User: How can a binder cover exposed methionine and phenylalanine side chains while also satisfying the acidic and polar groups around them? That is the problem at this site on the Activator of Hsp90 ATPase homologue 1/2-like C-terminal domain-containing protein from Bacteroidota.

Target: MEIIFVETKYIKKMNNYTYTFETSRSAKEIFELLLTIKKWWSGIHNETITGNSLQLNDEFSFSAGGGMHFSKQKLVELIPDTKIVWLVTESNLSFLDNPTEWENTKLVFNIFEKGGKTHVQFSHVGLNQQIECYEGCSTAWTQYLHNLKNKLNSI

Starting 83-residue minibinder: QSIEERIAELEAEIAALEIKLPIIEPKRKEAKEAGENTSGVDDEIEQLKLKLKYLYNMAYALKKRLTKKLKKKKRERRRRRRR

Advisor: The binder meets the site mainly through its second helix. All structures and binding outcomes here are computed, and none is measured. Each round is compared with the parent, the best design so far, and its mutations carry forward only if it ranks higher.

User: What does K68W do?

Advisor: It ranks lower. Binder K68 forms a salt bridge with target D97, which tryptophan cannot do. That may explain the drop, though the variant has no reliable pose.

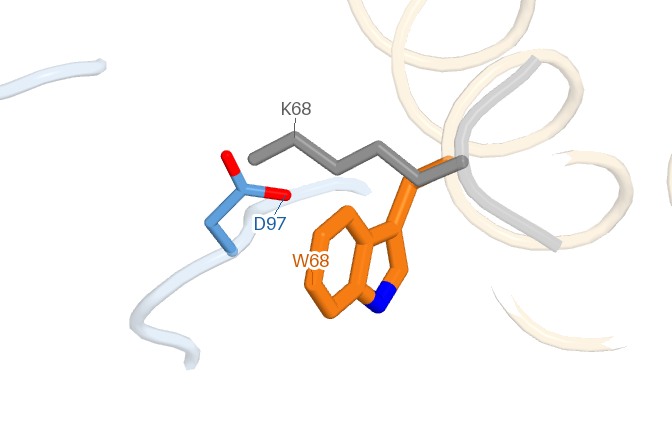
K68W beside target D97, with the old side chain gray, the new one orange and the target blue. Dashes in these pictures mark polar contacts in a single prediction; the discussion ignores those that don't recur across predictions.

User: And K51Q?

Advisor: It is predicted to bind far better and becomes the parent. The lysine lies against target H45 and hydrogen-bonds to the I44 backbone, whereas glutamine hydrogen-bonds to target Q143. A neutral amide seems to suit this polar spot.

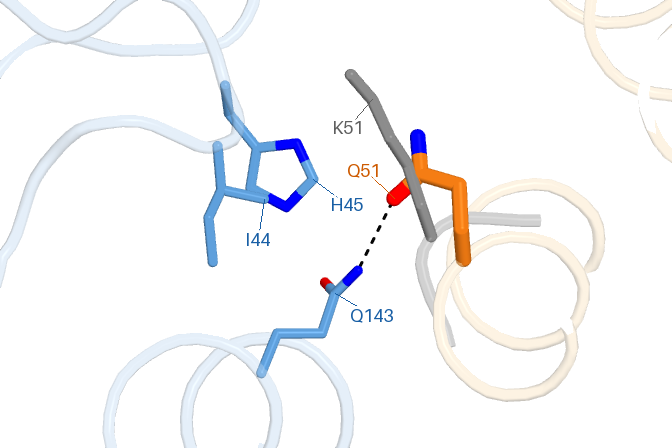
K51Q with target I44, H45 and Q143.

User: What about D43Q/L50F/K53R/R65H?

Advisor: That ranks far lower. In the parent, D43 hydrogen-bonds to target H146 and N150, L50 covers target T142 and Q143, K53 pairs with target E135, and R65 bonds to the target's S94 backbone. The variant cannot be placed confidently, and no single cause is isolated.

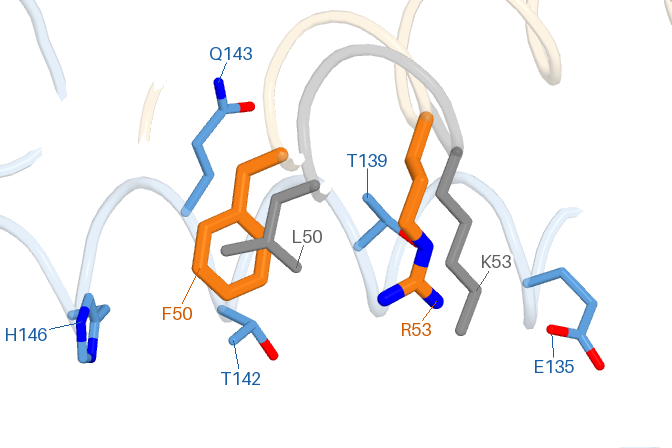
L50F and K53R with target E135, T139, T142, Q143 and H146.

User: Does R82N matter?

Advisor: The ranking barely moves. Near the binder's C terminus, neither side chain keeps steady contact with the target.

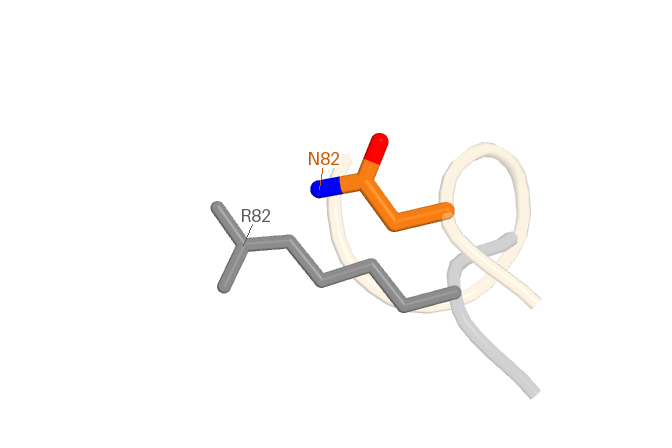
R82N, with no target residue close enough to draw.

User: How does Q51D/M58Q/L62N/R65P fare?

Advisor: Predicted binding is far worse, with no dependable pose. Binder M58 and L62 cover target M68 and F95 in the parent, a job probably ill suited to amides. Proline may also distort the helix, and aspartate may lose the bond to target Q143.

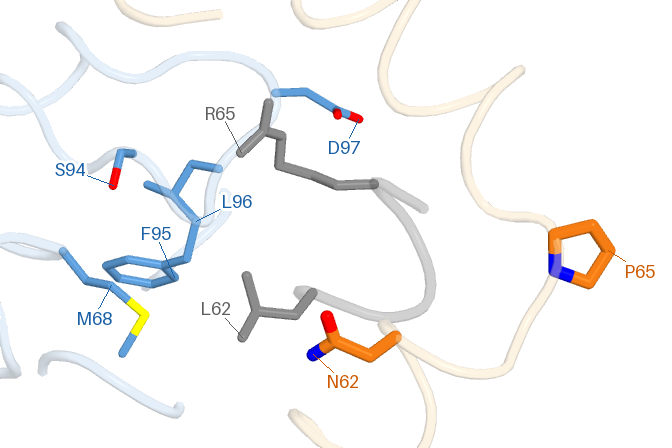
R65P and L62N laid onto the parent's pose, near target M68 and S94 to D97.

User: What about M58W alone?

Advisor: It ranks far lower. Methionine touches both target M68 and F95, while tryptophan keeps M68 but trades F95 for G136. The rigid ring probably fits this hydrophobic patch less well than a flexible chain.

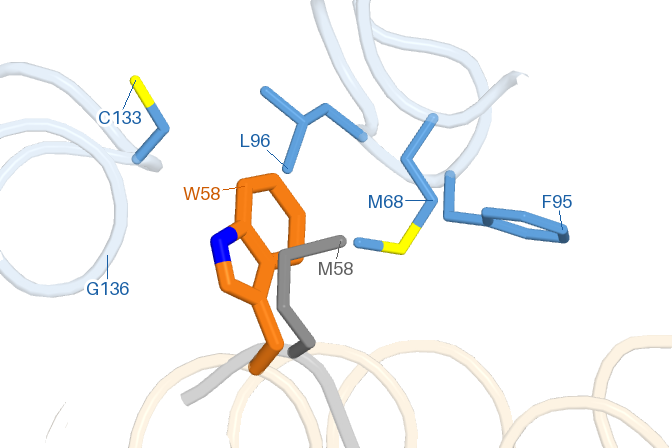
M58W with target M68, F95 and G136.

User: And R6D/L50S/M58I/K64E?

Advisor: This is predicted to bind far worse, and its placement is uncertain. Parent R6, on the first helix, bonds to the target's G65 and G66 backbone, and K64 pairs with target E132. Reversing those charges could hurt, as could reshaping two hydrophobic contacts.

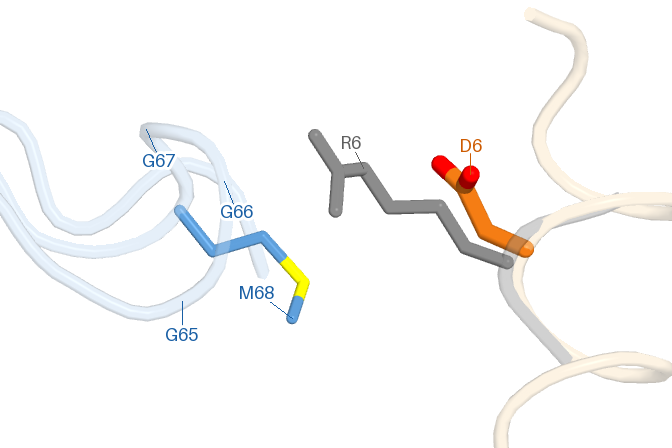
R6D laid onto the parent's pose, beside target G65 to M68.

User: What happens with N57I?

Advisor: It ranks about level. Either side chain rests on target E135 and G136. Elsewhere, binder R65 gains a salt bridge to target D97, while K64 loses its bridge to target E132.

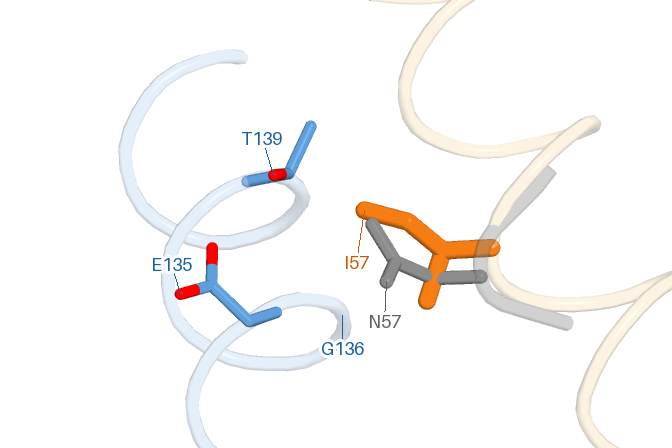
N57I with target E135, G136 and T139.

User: And P26A/D43N/N57I/A61L?

Advisor: It ranks higher, and all four mutations enter the new parent. Binder L61 sits against target F95, which alanine only grazes. N43 keeps the hydrogen bond to target N150 but not H146, I57 keeps the same neighbours, and position 26 makes no steady contact. Better coverage of F95 is a plausible reason, but A61L is never tested alone.

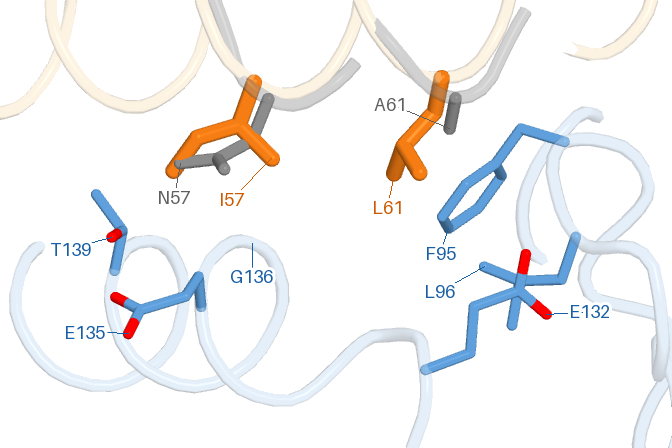
N57I and A61L with target F95, L96, E135 and G136.

User: What does E46I change?

Advisor: Predicted binding stays much the same. Glutamate and isoleucine both lean on target H146, suggesting that this contact needs no charge.

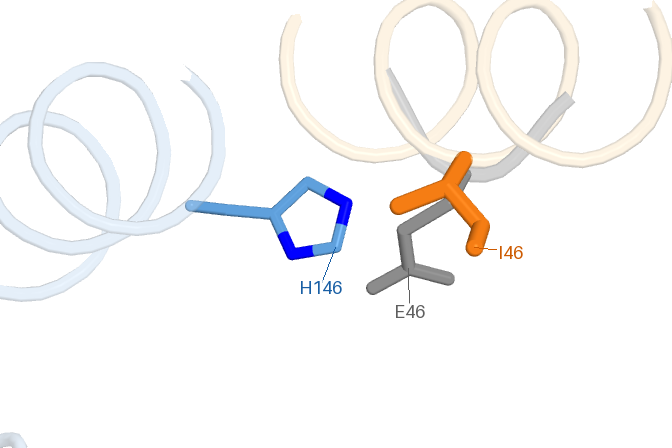
E46I beside target H146.

User: How about Y54W/I57P/K64Q/R65K?

Advisor: It ranks far lower and lacks a trustworthy pose. Parent Y54 fits against target H45 and A140, where tryptophan may be too large. Proline could also bend the helix, glutamine cannot form the salt bridge to target E132, and lysine offers fewer hydrogen bonds than arginine.

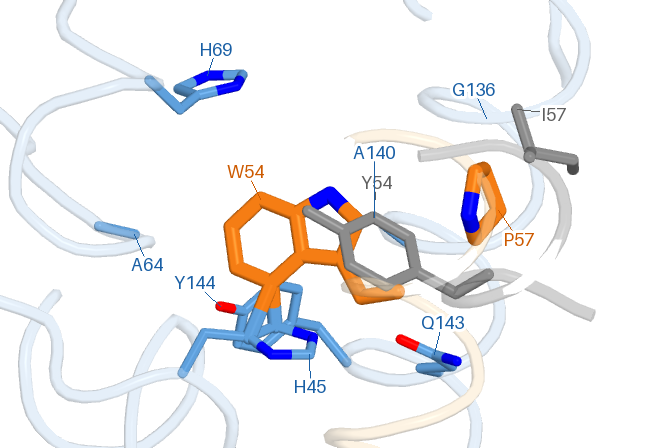
Y54W and I57P with target H45, G136 and A140.

User: And L50M/K53Y/M58R/R65F?

Advisor: Far worse binding is predicted, with the pose unresolved. M58R puts a charge where the parent meets hydrophobic target M68 and F95. R65F removes the group that bonds to the target's S94 and L96 backbone and pairs with D97. Either might hurt, as might the other two mutations.

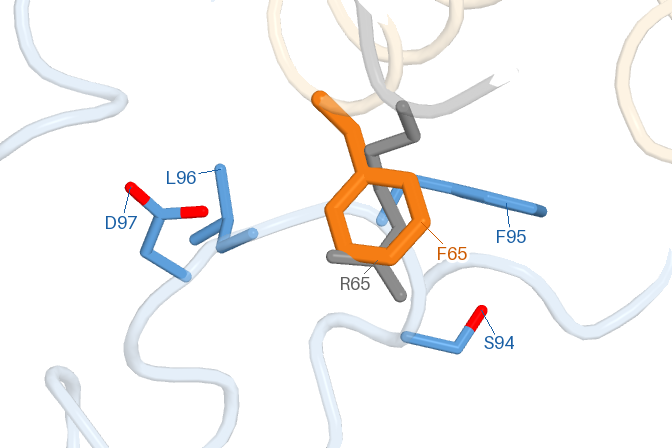
R65F with target S94, F95, L96 and D97.

User: What comes of S2T/E46I/Q51N/R78H?

Advisor: The rank is essentially unchanged. Binder N51 keeps the hydrogen bond to target Q143, so a shorter amide appears to serve. I46 still touches target H146, and positions 2 and 78 have no lasting contact before or after.

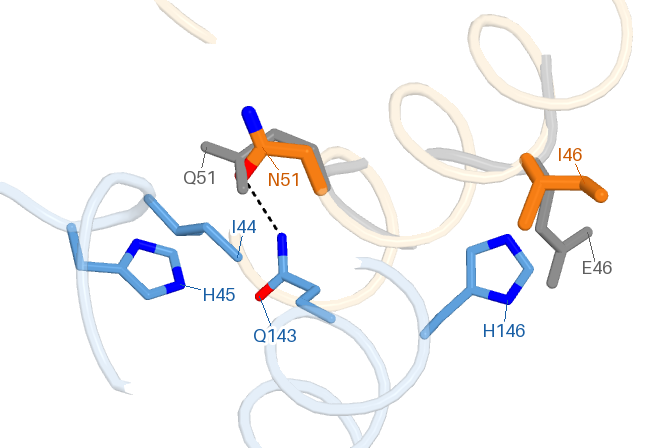
Q51N and E46I with target I44, H45, Q143 and H146.

User: And L50S/Q51L/M58Y/R65N?

Advisor: That ranks far lower. With no convincing pose, the reasons are conjecture: serine offers target T142 and Q143 less surface, leucine cannot hydrogen-bond to Q143, tyrosine may crowd target M68 and F95, and asparagine has no charge for target D97.

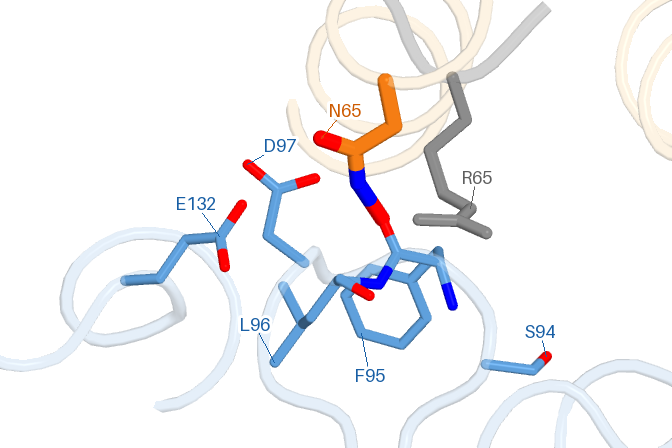
R65N with target S94 to D97 and E132.

User: What does Y60R do?

Advisor: It is predicted to bind about equally well. Tyrosine has no steady partner, while arginine forms a salt bridge with target E135. The contacts do not explain why this brings no gain.

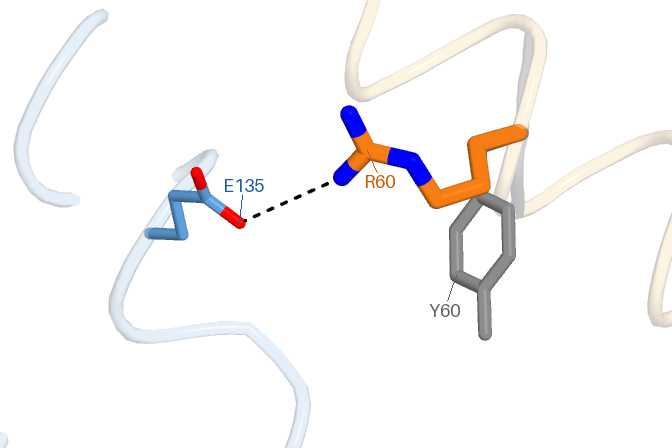
Y60R beside target E135.

User: How does L61V/K64N/R65G/K68Y fare?

Advisor: It ranks far lower. Valine still touches target F95, but binder positions 64, 65 and 68 all disengage, giving up the salt bridges to target E132 and D97 and the backbone bonds to S94 and L96. Losing that network is the likely cause.

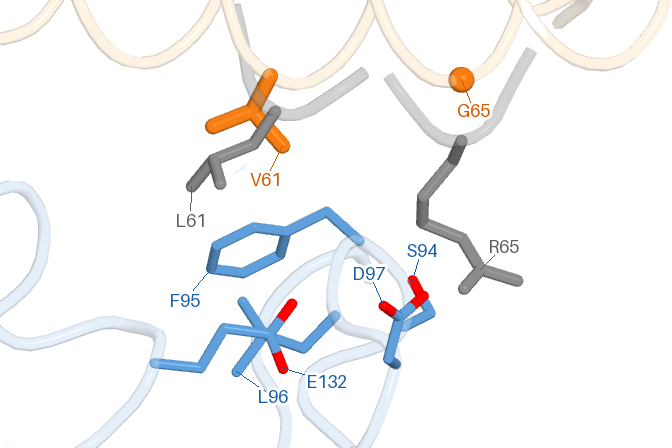
R65G and L61V with target S94 to D97 and E132.

User: What about Q47A/Q51Y/L61I/K68P?

Advisor: It is predicted to bind worse. Binder Y51 lies against target H45 instead of bonding to Q143, and P68 loses the bridge to target D97. Position 47 stays marginal and I61 still meets target F95, so the lost polar contacts seem the likelier cause.

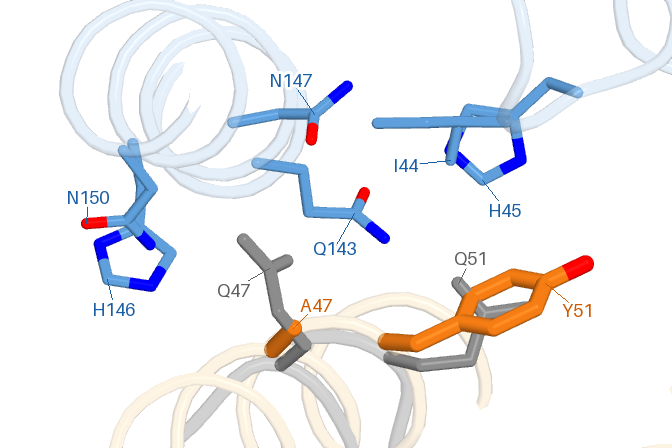
Q51Y and Q47A with target H45, Q143, H146, N147 and N150.

User: And L50K?

Advisor: It ranks far lower. Leucine rests on target T142 and Q143, while lysine leaves T142 and hydrogen-bonds to Q143 and N147. Binder Q51 switches from target Q143 to the I44 backbone, and E46 leaves target H146. The new bonds apparently fail to repay this rearrangement.

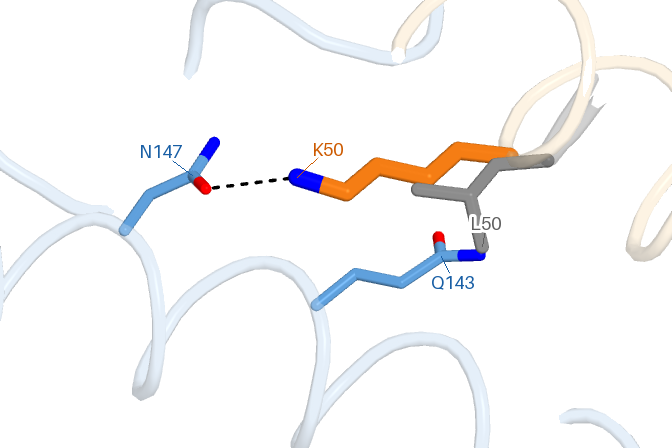
L50K with target Q143 and N147, the parent laid onto the new pose.

User: Which design is best overall?

Advisor: The one carrying P26A/D43N/K51Q/N57I/A61L, which ranks far higher than the start and has a confidently predicted interface.

Its sequence: QSIEERIAELEAEIAALEIKLPIIEAKRKEAKEAGENTSGVDNEIEQLKLQLKYLYIMAYLLKKRLTKKLKKKKRERRRRRRR

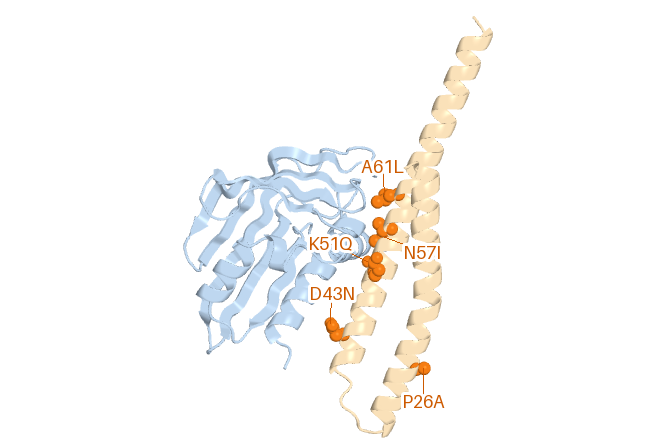
The whole final complex, with the target pale blue, the binder pale orange and side chains that differ from the start as orange spheres.

User: What does this target want from a binder?

Advisor: The predictions favor a helix that covers target M68 and F95 with nonaromatic hydrophobic side chains, here M58, L61 and L62. Along the target's helix they favor leucine at binder position 50 and a neutral amide at 51 for target Q143. Binder Y54 lies against target H45 and A140, though it is never varied alone.

Further along, they favor basic residues: K64 for target E132, K68 for target D97, and R65 for D97 and the nearby backbone. Of these, only K68 is tested singly. Binder positions 46, 57, 60 and 82 tolerate the single mutations tried.

The clearest things to avoid are lysine at binder position 50 or 51 and tryptophan at 58 or 68. Combined mutations also argue, less directly, against prolines in the contact helix, polar residues over the hydrophobic patch and removal of the basic cluster.